# Swapping residues in an antibody against a Microbacterium DUF488 protein

The surface this antibody Fv covered on its target, a DUF488 domain-containing protein from Microbacterium, spanned helices, strands and loops, mixing charged side chains with small nonpolar ones. Every structure and binding effect described here was computed, and none was measured.

Target sequence: MIGIGYEGLSGDQLVASLKAEGIEVLVDVRLTPLSRKPGLSKRALSAALTAAGIRYVHDRRLGNPKENRSAYADAASEDGVAARARYRELISGGEGADAVRELAALAEEHAVAVLCFEADQTHCHREQVIAAVKEVVTSVLV

Starting binder: VH: EVQLQQSGTVLARPGASVKMSCEASGYTSTGYEIHWVKQRPGQGLEWIGAIVPEYGRASYIQKFKGKAKLTAVTSTTSVYMELSSLTNEDSAVYYCTLHGVYPREIYWGQGTLVTVSA VL: EIVLTQSPVTLSVTPGDSVSLSCRASRDISDDLHWFQQTSHESPRLLIKYADELASGIPSRFSGSGSGTDFTLSINSVETEDFGMYFCQQNVGLVDTFGGGTKLEIK

Backbone model:
Amino acid sequence: MIGIGYEGLSGDQLVASLKAEGIEVLVDVRLTPLSRKPGLSKRALSAALTAAGIRYVHDRRLGNPKENRSAYADAASEDGVAARARYRELISGGEGADAVRELAALAEEHAVAVLCFEADQTHCHREQVIAAVKEVVTSVLV
Amino acid sequence: EVQLQQSGTVLARPGASVKMSCEASGYTSTGYEIHWVKQRPGQGLEWIGAIVPEYGRASYIQKFKGKAKLTAVTSTTSVYMELSSLTNEDSAVYYCTLHGVYPREIYWGQGTLVTVSA
Amino acid sequence: EIVLTQSPVTLSVTPGDSVSLSCRASRDISDDLHWFQQTSHESPRLLIKYADELASGIPSRFSGSGSGTDFTLSINSVETEDFGMYFCQQNVGLVDTFGGGTKLEIK
């Protein structure tokens, strides 16, 4: 399972990257899958992926609340650390934990990529989604 | 004009297998999906699974894993569903559907009636 | 898997009445809820996509609303051609599911 951000990419470039990686399923973890870039809002992205033989899944349970996003720009700041702790708590229980387990199961059967905006994965909650899935897989194997 | 032509009515015995076909014509992209839906008489719709014919990738709802098998022939526009270990609960109309590249662009086949009786 | 619960099971009305059909999802599915109509022994047809958008060629007396878990299909001034079965469907993940259906029948 890999992460991908569309910052600095067109819709065509994103799809081409996913095909080059052999991705079968794209999981969109944006809370609100809207974009000013042509082809990167939910429906347009889904259509482009379908044309490329890639399944599109949007899971808003893995979204990052709007008020929690800006602090991700600086991981070392007090606000950046706090924001990451809040998101980690959000996906550790309830529907968030269910979504992580479902994503882990999906990644066992398919080549999966996780999508959000930022090109730098350390500036995006998708890094924490990937880490949480790895924890689920590791705990099952043990 | 997009058309999905499904194979004819099947009469089968319990424990047998049946393989039915869905042939798509008139759709211009290769990136479409074929989905399969079951409808027993007087009952609702049950989603079975989907296949991406270009790549041969299939997914199934848990109830139909091991019961249904979806395949596609890469040199044609034909998709097949095989149902195994038939029981009278498998007696139904089975629809194939084409899901195109535009959001919720859906075309339906005419259905295949399967009747399982001793 | 996501369960869709439709109510009522049967709705008996006179042509010209306005009606609402309910679909409830077992978890938040955002706007990934679609409505199908089956009015004869023919294949179902798409009425409403993404909770509230009319599909191509569907009369404006049909409308949809809702988001998350609670969804409604409304028919303003039912016509004789509208009697039949109505199904909701979700397509959030790789696996779709349908509701059990609502039968709209003449009183």

Numbering runs sequentially along each chain. Binder residues are labelled VH or VL, and unlabelled ones belong to the target. A script chose the swaps, applying each pair to the best design so far.

## Step 1: VH P103D/VL D28Q

The prediction for VH P103D/VL D28Q was a steep decline from the starting design. VL D28, in CDR-L1, had formed a salt bridge with R60, which neutral glutamine cannot reproduce. VH P103 had no steady contact, although proline may have shaped CDR-H3. The variant could not be placed reliably on the target, and the pair was dropped.

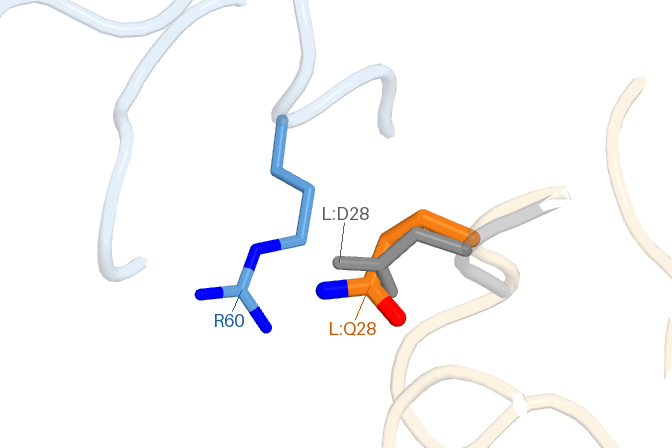
VL D28Q near R60, overlaid on the earlier pose, with the old side chain gray, the new one orange and the target blue. These views use one predicted model apiece and draw its polar contacts as dashes; the text follows the consensus of the predictions, so the two can differ.

## Step 2: VH Y55L/VL R27P

When VH Y55L/VL R27P was introduced, predicted binding fell sharply. VH Y55, in CDR-H2, had rested against A52 and G53 and hydrogen-bonded to the A52 backbone, a bond leucine's side chain cannot make. VL R27 had lain against the like-charged R61 while pairing with E102. No dependable pose emerged, and either swap could have been responsible.

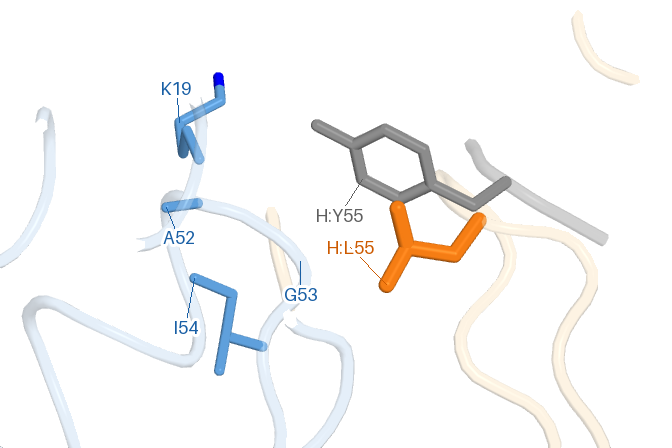
VH Y55L near K19, A52, G53 and I54, overlaid on the earlier pose.

## Step 3: VH G31E/Y55W

Introducing VH G31E/Y55W greatly decreased the modelled affinity. VH G31, in CDR-H1, had just grazed T50 and A51. Glutamate there, or tryptophan beside A52 and G53, may have been too bulky, but the pose was too uncertain to tell.

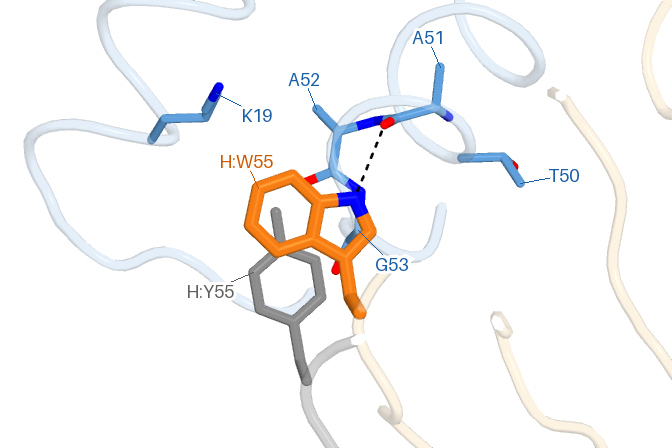
VH Y55W with K19, T50, A51, A52 and G53.

## Step 4: VL D32N/V92M

VL D32N/V92M probably left the binder holding on far less tightly, according to the prediction. VL D32 had formed a salt bridge with K42, and asparagine kept its shape without the charge. VL V92, in CDR-L3, had only brushed V57 and H58. Losing the charge was a plausible cause, though no reliable pose supported it. The starting design remained the best so far.

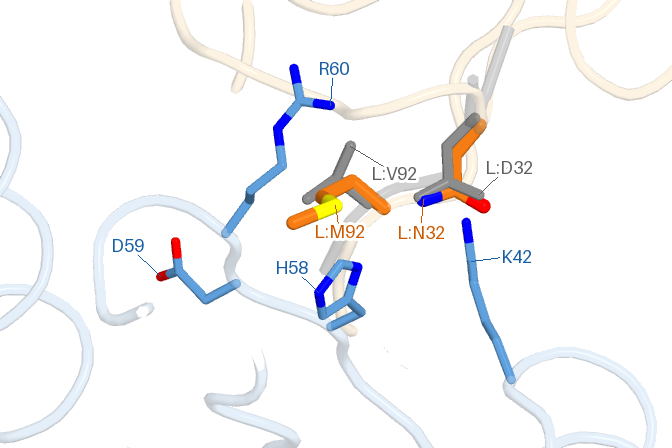
VL V92M and VL D32N with K42, H58, D59 and R60.

## Step 5: VH E33Q/R57N

For VH E33Q/R57N, the computed verdict was an improvement. VH E33 had formed a salt bridge with R55, while VH R57 had paired with E24 and hydrogen-bonded to the G53 backbone. The neutral replacements made only light contact, VH Q33 with T50 and R55, and VH N57 with G53 and R55.

Burying charges costs favorable interactions with water, so these bridges may have been worth less than they looked. The contacts alone did not explain the gain. Both swaps were carried forward.

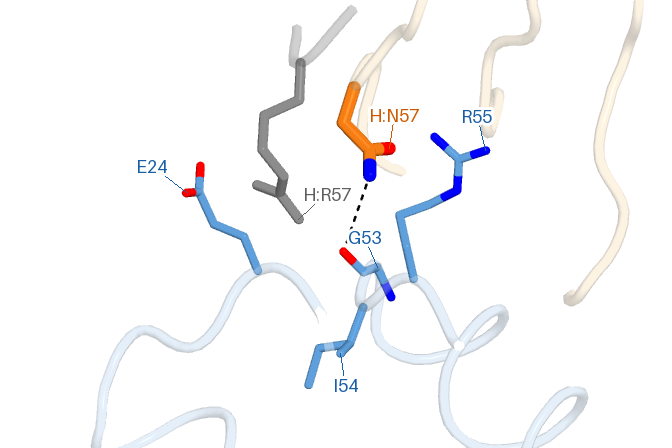
VH R57N with E24, G53, I54 and R55.

## Step 6: VH Y102W/VL G93P

With VH Y102W/VL G93P added, predicted binding dropped steeply. VH Y102, in CDR-H3, had skimmed A47, and VL G93, in CDR-L3, had skimmed V57. Such faint contacts explained little, and the variant had no trustworthy pose. A larger ring or a stiffer backbone might have distorted either loop.

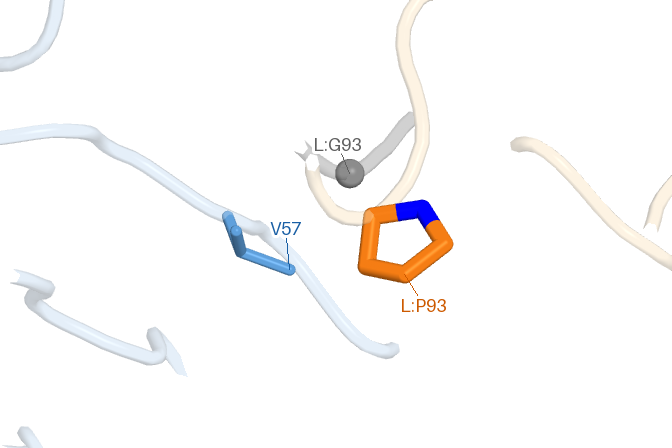
VL G93P beside V57.

## Step 7: VH Y102L/VL D31L

Introducing VH Y102L/VL D31L cut the predicted affinity heavily. VL D31 had been salt-bridged to K42 and R43, so leucine replaced a complementary charge with a greasy side chain. VH Y102 also lost its aromatic ring near A47. The model found no convincing placement, and the design from step 5 stayed ahead.

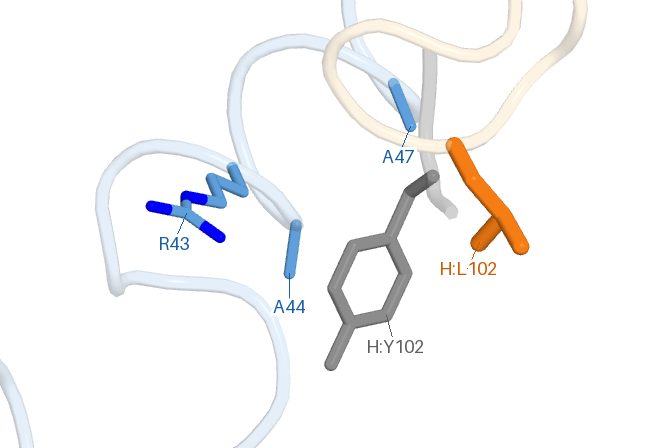
VH Y102L near R43, A44 and A47, overlaid on the earlier pose.

## Step 8: VH Y32I/Y55N

VH Y32I/Y55N was expected to make the binder grip more tightly. VH I32 touched T50 as lightly as the tyrosine had. VH N55 traded the ring's packing against A52 and G53 for a hydrogen bond to the G53 backbone. Elsewhere, VH E54 gained a salt bridge with K19, and VH P103 settled against R43.

A small polar side chain may suit this exposed backbone better than tyrosine, leucine or tryptophan, although none was tested alone. Both swaps joined the best design so far.

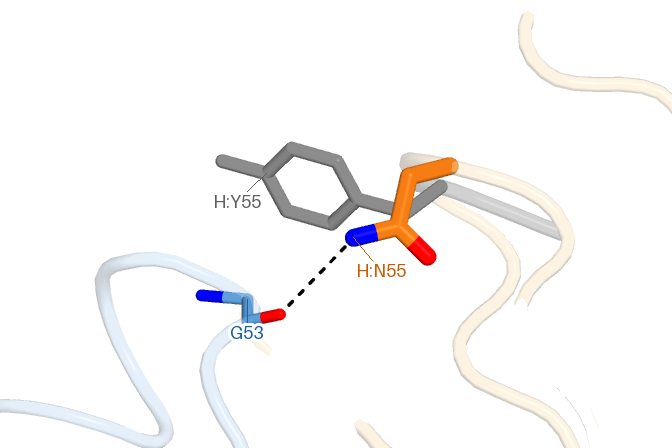
VH Y55N beside G53, with the old binder overlaid on the new pose.

## Step 9: VL R27I/D28T

The computed result for VL R27I/D28T was a large decline. Isoleucine removed the like-charge encounter between VL R27 and R61, but threonine gave up the salt bridge from VL D28 to R60. Any relief from repulsion was apparently outweighed. No reliable pose was found, and the pair was discarded.

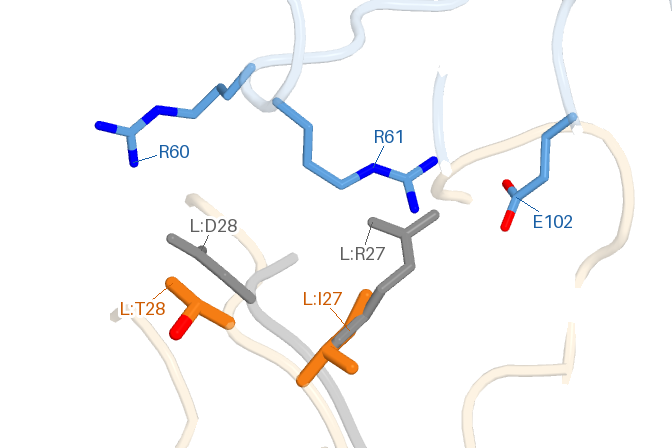
VL R27I and VL D28T near R60, R61 and E102, overlaid on the earlier pose.

## Step 10: VH G31N/VL D32M

When VH G31N/VL D32M went in, modelled binding weakened drastically. The pair added a side chain where VH G31 had grazed T50 and A51, and removed the charge that linked VL D32 to K42. The pose was again uncertain. As in step 4, neutralizing VL D32 was a suspect, though its effect was not isolated.

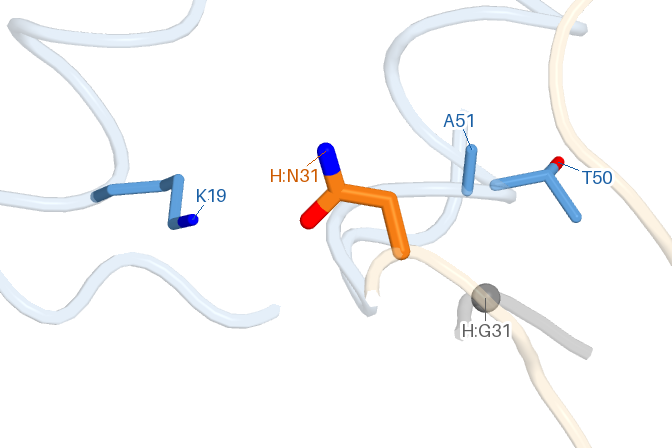
VH G31N with K19, T50 and A51.

## Step 11: VH E54V/VL S30D

Introducing VH E54V/VL S30D raised the predicted affinity. VH E54 gave up its salt bridge with K19, leaving valine in light contact with G53. VL S30 had lacked a steady partner, whereas aspartate just reached R60. Meanwhile, VL D28 lost its bridge to R60, and VL L94 lost a backbone hydrogen bond to R55.

Extra negative charge near a basic patch may have helped, but the contacts did not account for the improvement. This became the best design so far.

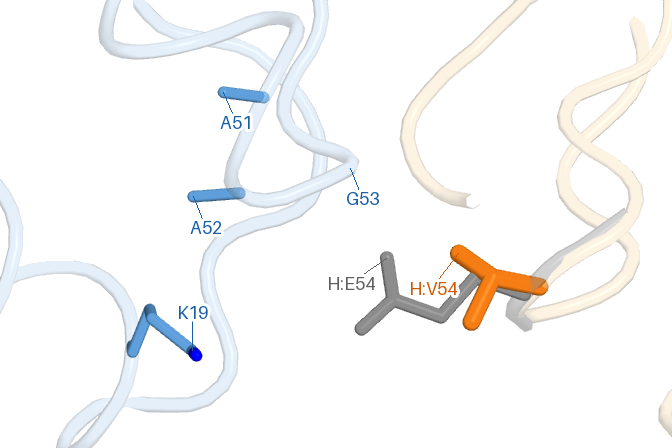
VH E54V with K19, A51, A52 and G53.

## Step 12: VH G31A/V52I

By prediction, VH G31A/V52I left binding about as tight as before. VH A31 packed against A47, where glycine had brushed T50, A51 and G53. In CDR-H2, VH I52 extended valine's contact with G53 and R55 to T50 and I54, and VH N55 leaned on G53.

VH N57, which by then hydrogen-bonded to E24 and H110, exchanged those bonds for ones to the E24 and G53 backbones. Gains and losses may have cancelled, and the pair was not kept.

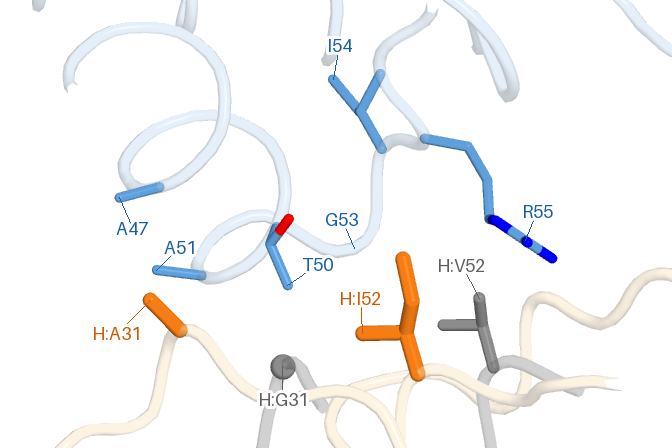
VH V52I and VH G31A with A47, T50, A51, G53, I54 and R55.

## Step 13: VH T30D/V52I

VH T30D/V52I brought no real change in computed affinity. VH T30 had no steady contact, and aspartate merely grazed A51. VH I52 again reached T50 and I54, with the same rearrangement of VH N55 and VH N57. The repeat suggested that isoleucine reshuffled the contacts without a net benefit, and neither swap was kept.

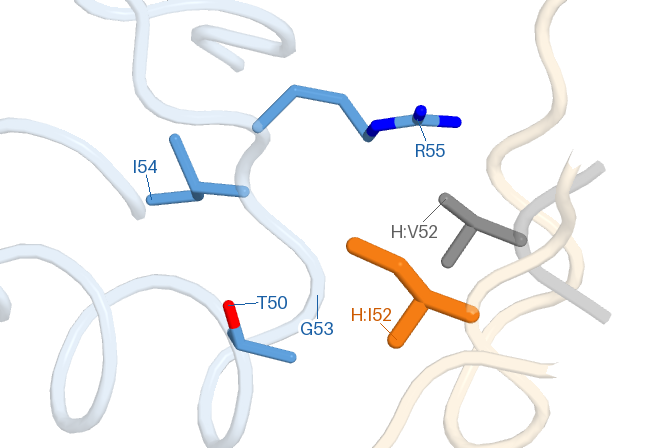
VH V52I with T50, G53, I54 and R55.

## Step 14: VH G31A/Y102L

When VH G31A/Y102L was introduced, predicted binding declined sharply. VH A31 moved from glycine's faint contacts to packing against A51, while neither tyrosine nor leucine at VH 102 touched the target steadily. VL D28 and VL D30 gained salt bridges with R60 and K42, respectively. However, VH N57 lost its packing and hydrogen bond with E24, and VH P103 came off R43.

Since VH G31A had been tolerated in step 12, VH Y102L was the likelier cause. The tyrosine may have supported CDR-H3, which would also fit steps 6 and 7.

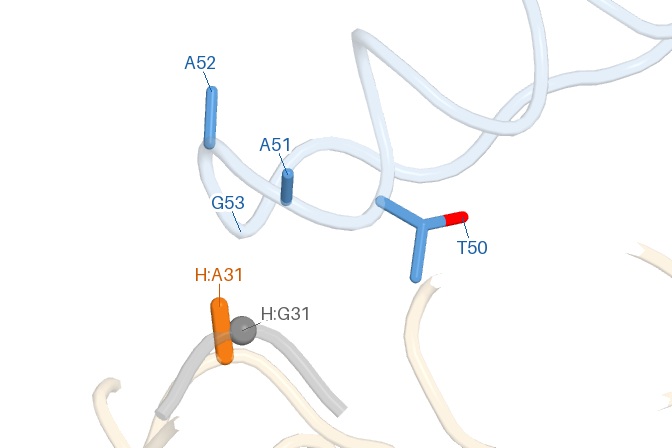
VH G31A with T50, A51, A52 and G53.

## The resulting design

The best design overall came from step 11 and carried VH Y32I/E33Q/E54V/Y55N/R57N and VL S30D. Its predicted binding was far better than that of the start, and its interface was modelled with confidence.

Final binder: VH: EVQLQQSGTVLARPGASVKMSCEASGYTSTGIQIHWVKQRPGQGLEWIGAIVPVNGNASYIQKFKGKAKLTAVTSTTSVYMELSSLTNEDSAVYYCTLHGVYPREIYWGQGTLVTVSA VL: EIVLTQSPVTLSVTPGDSVSLSCRASRDIDDDLHWFQQTSHESPRLLIKYADELASGIPSRFSGSGSGTDFTLSINSVETEDFGMYFCQQNVGLVDTFGGGTKLEIK

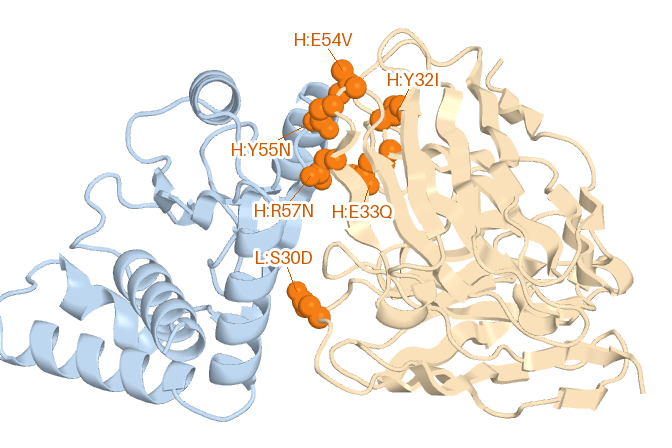
The whole final complex, with the target pale blue, the binder pale orange and the side chains that differ from the start as orange spheres.

## What this target wants

The predictions favored acidic side chains facing the target's basic helix: VL D32 at K42, and VL D31 and VL E53 at R43. VL Y50 and VH P103 also packed against R43. Nonpolar contact came from VL L94 against V25, R55, V57, L106 and H110, from VH V101 against A51, and from VH V52 against G53 and R55.

Around the G53 loop and R55 strand, the models preferred small, neutral hydrogen-bonding residues. VH N55 bonded to the G53 backbone, VH N57 to E24, R55 and H110, and VH S59 to R55. The framework residue VH K65 added a salt bridge with E109.

Because swaps came in pairs, the cautions are tentative. The predictions disfavored removing CDR-L1 aspartates, replacing VL R27 or VH Y102, exceeding alanine's size at VH 31, and putting leucine or tryptophan at VH 55. Salt bridges alone were a poor guide, since some were lost as predicted binding improved and others appeared as it fell.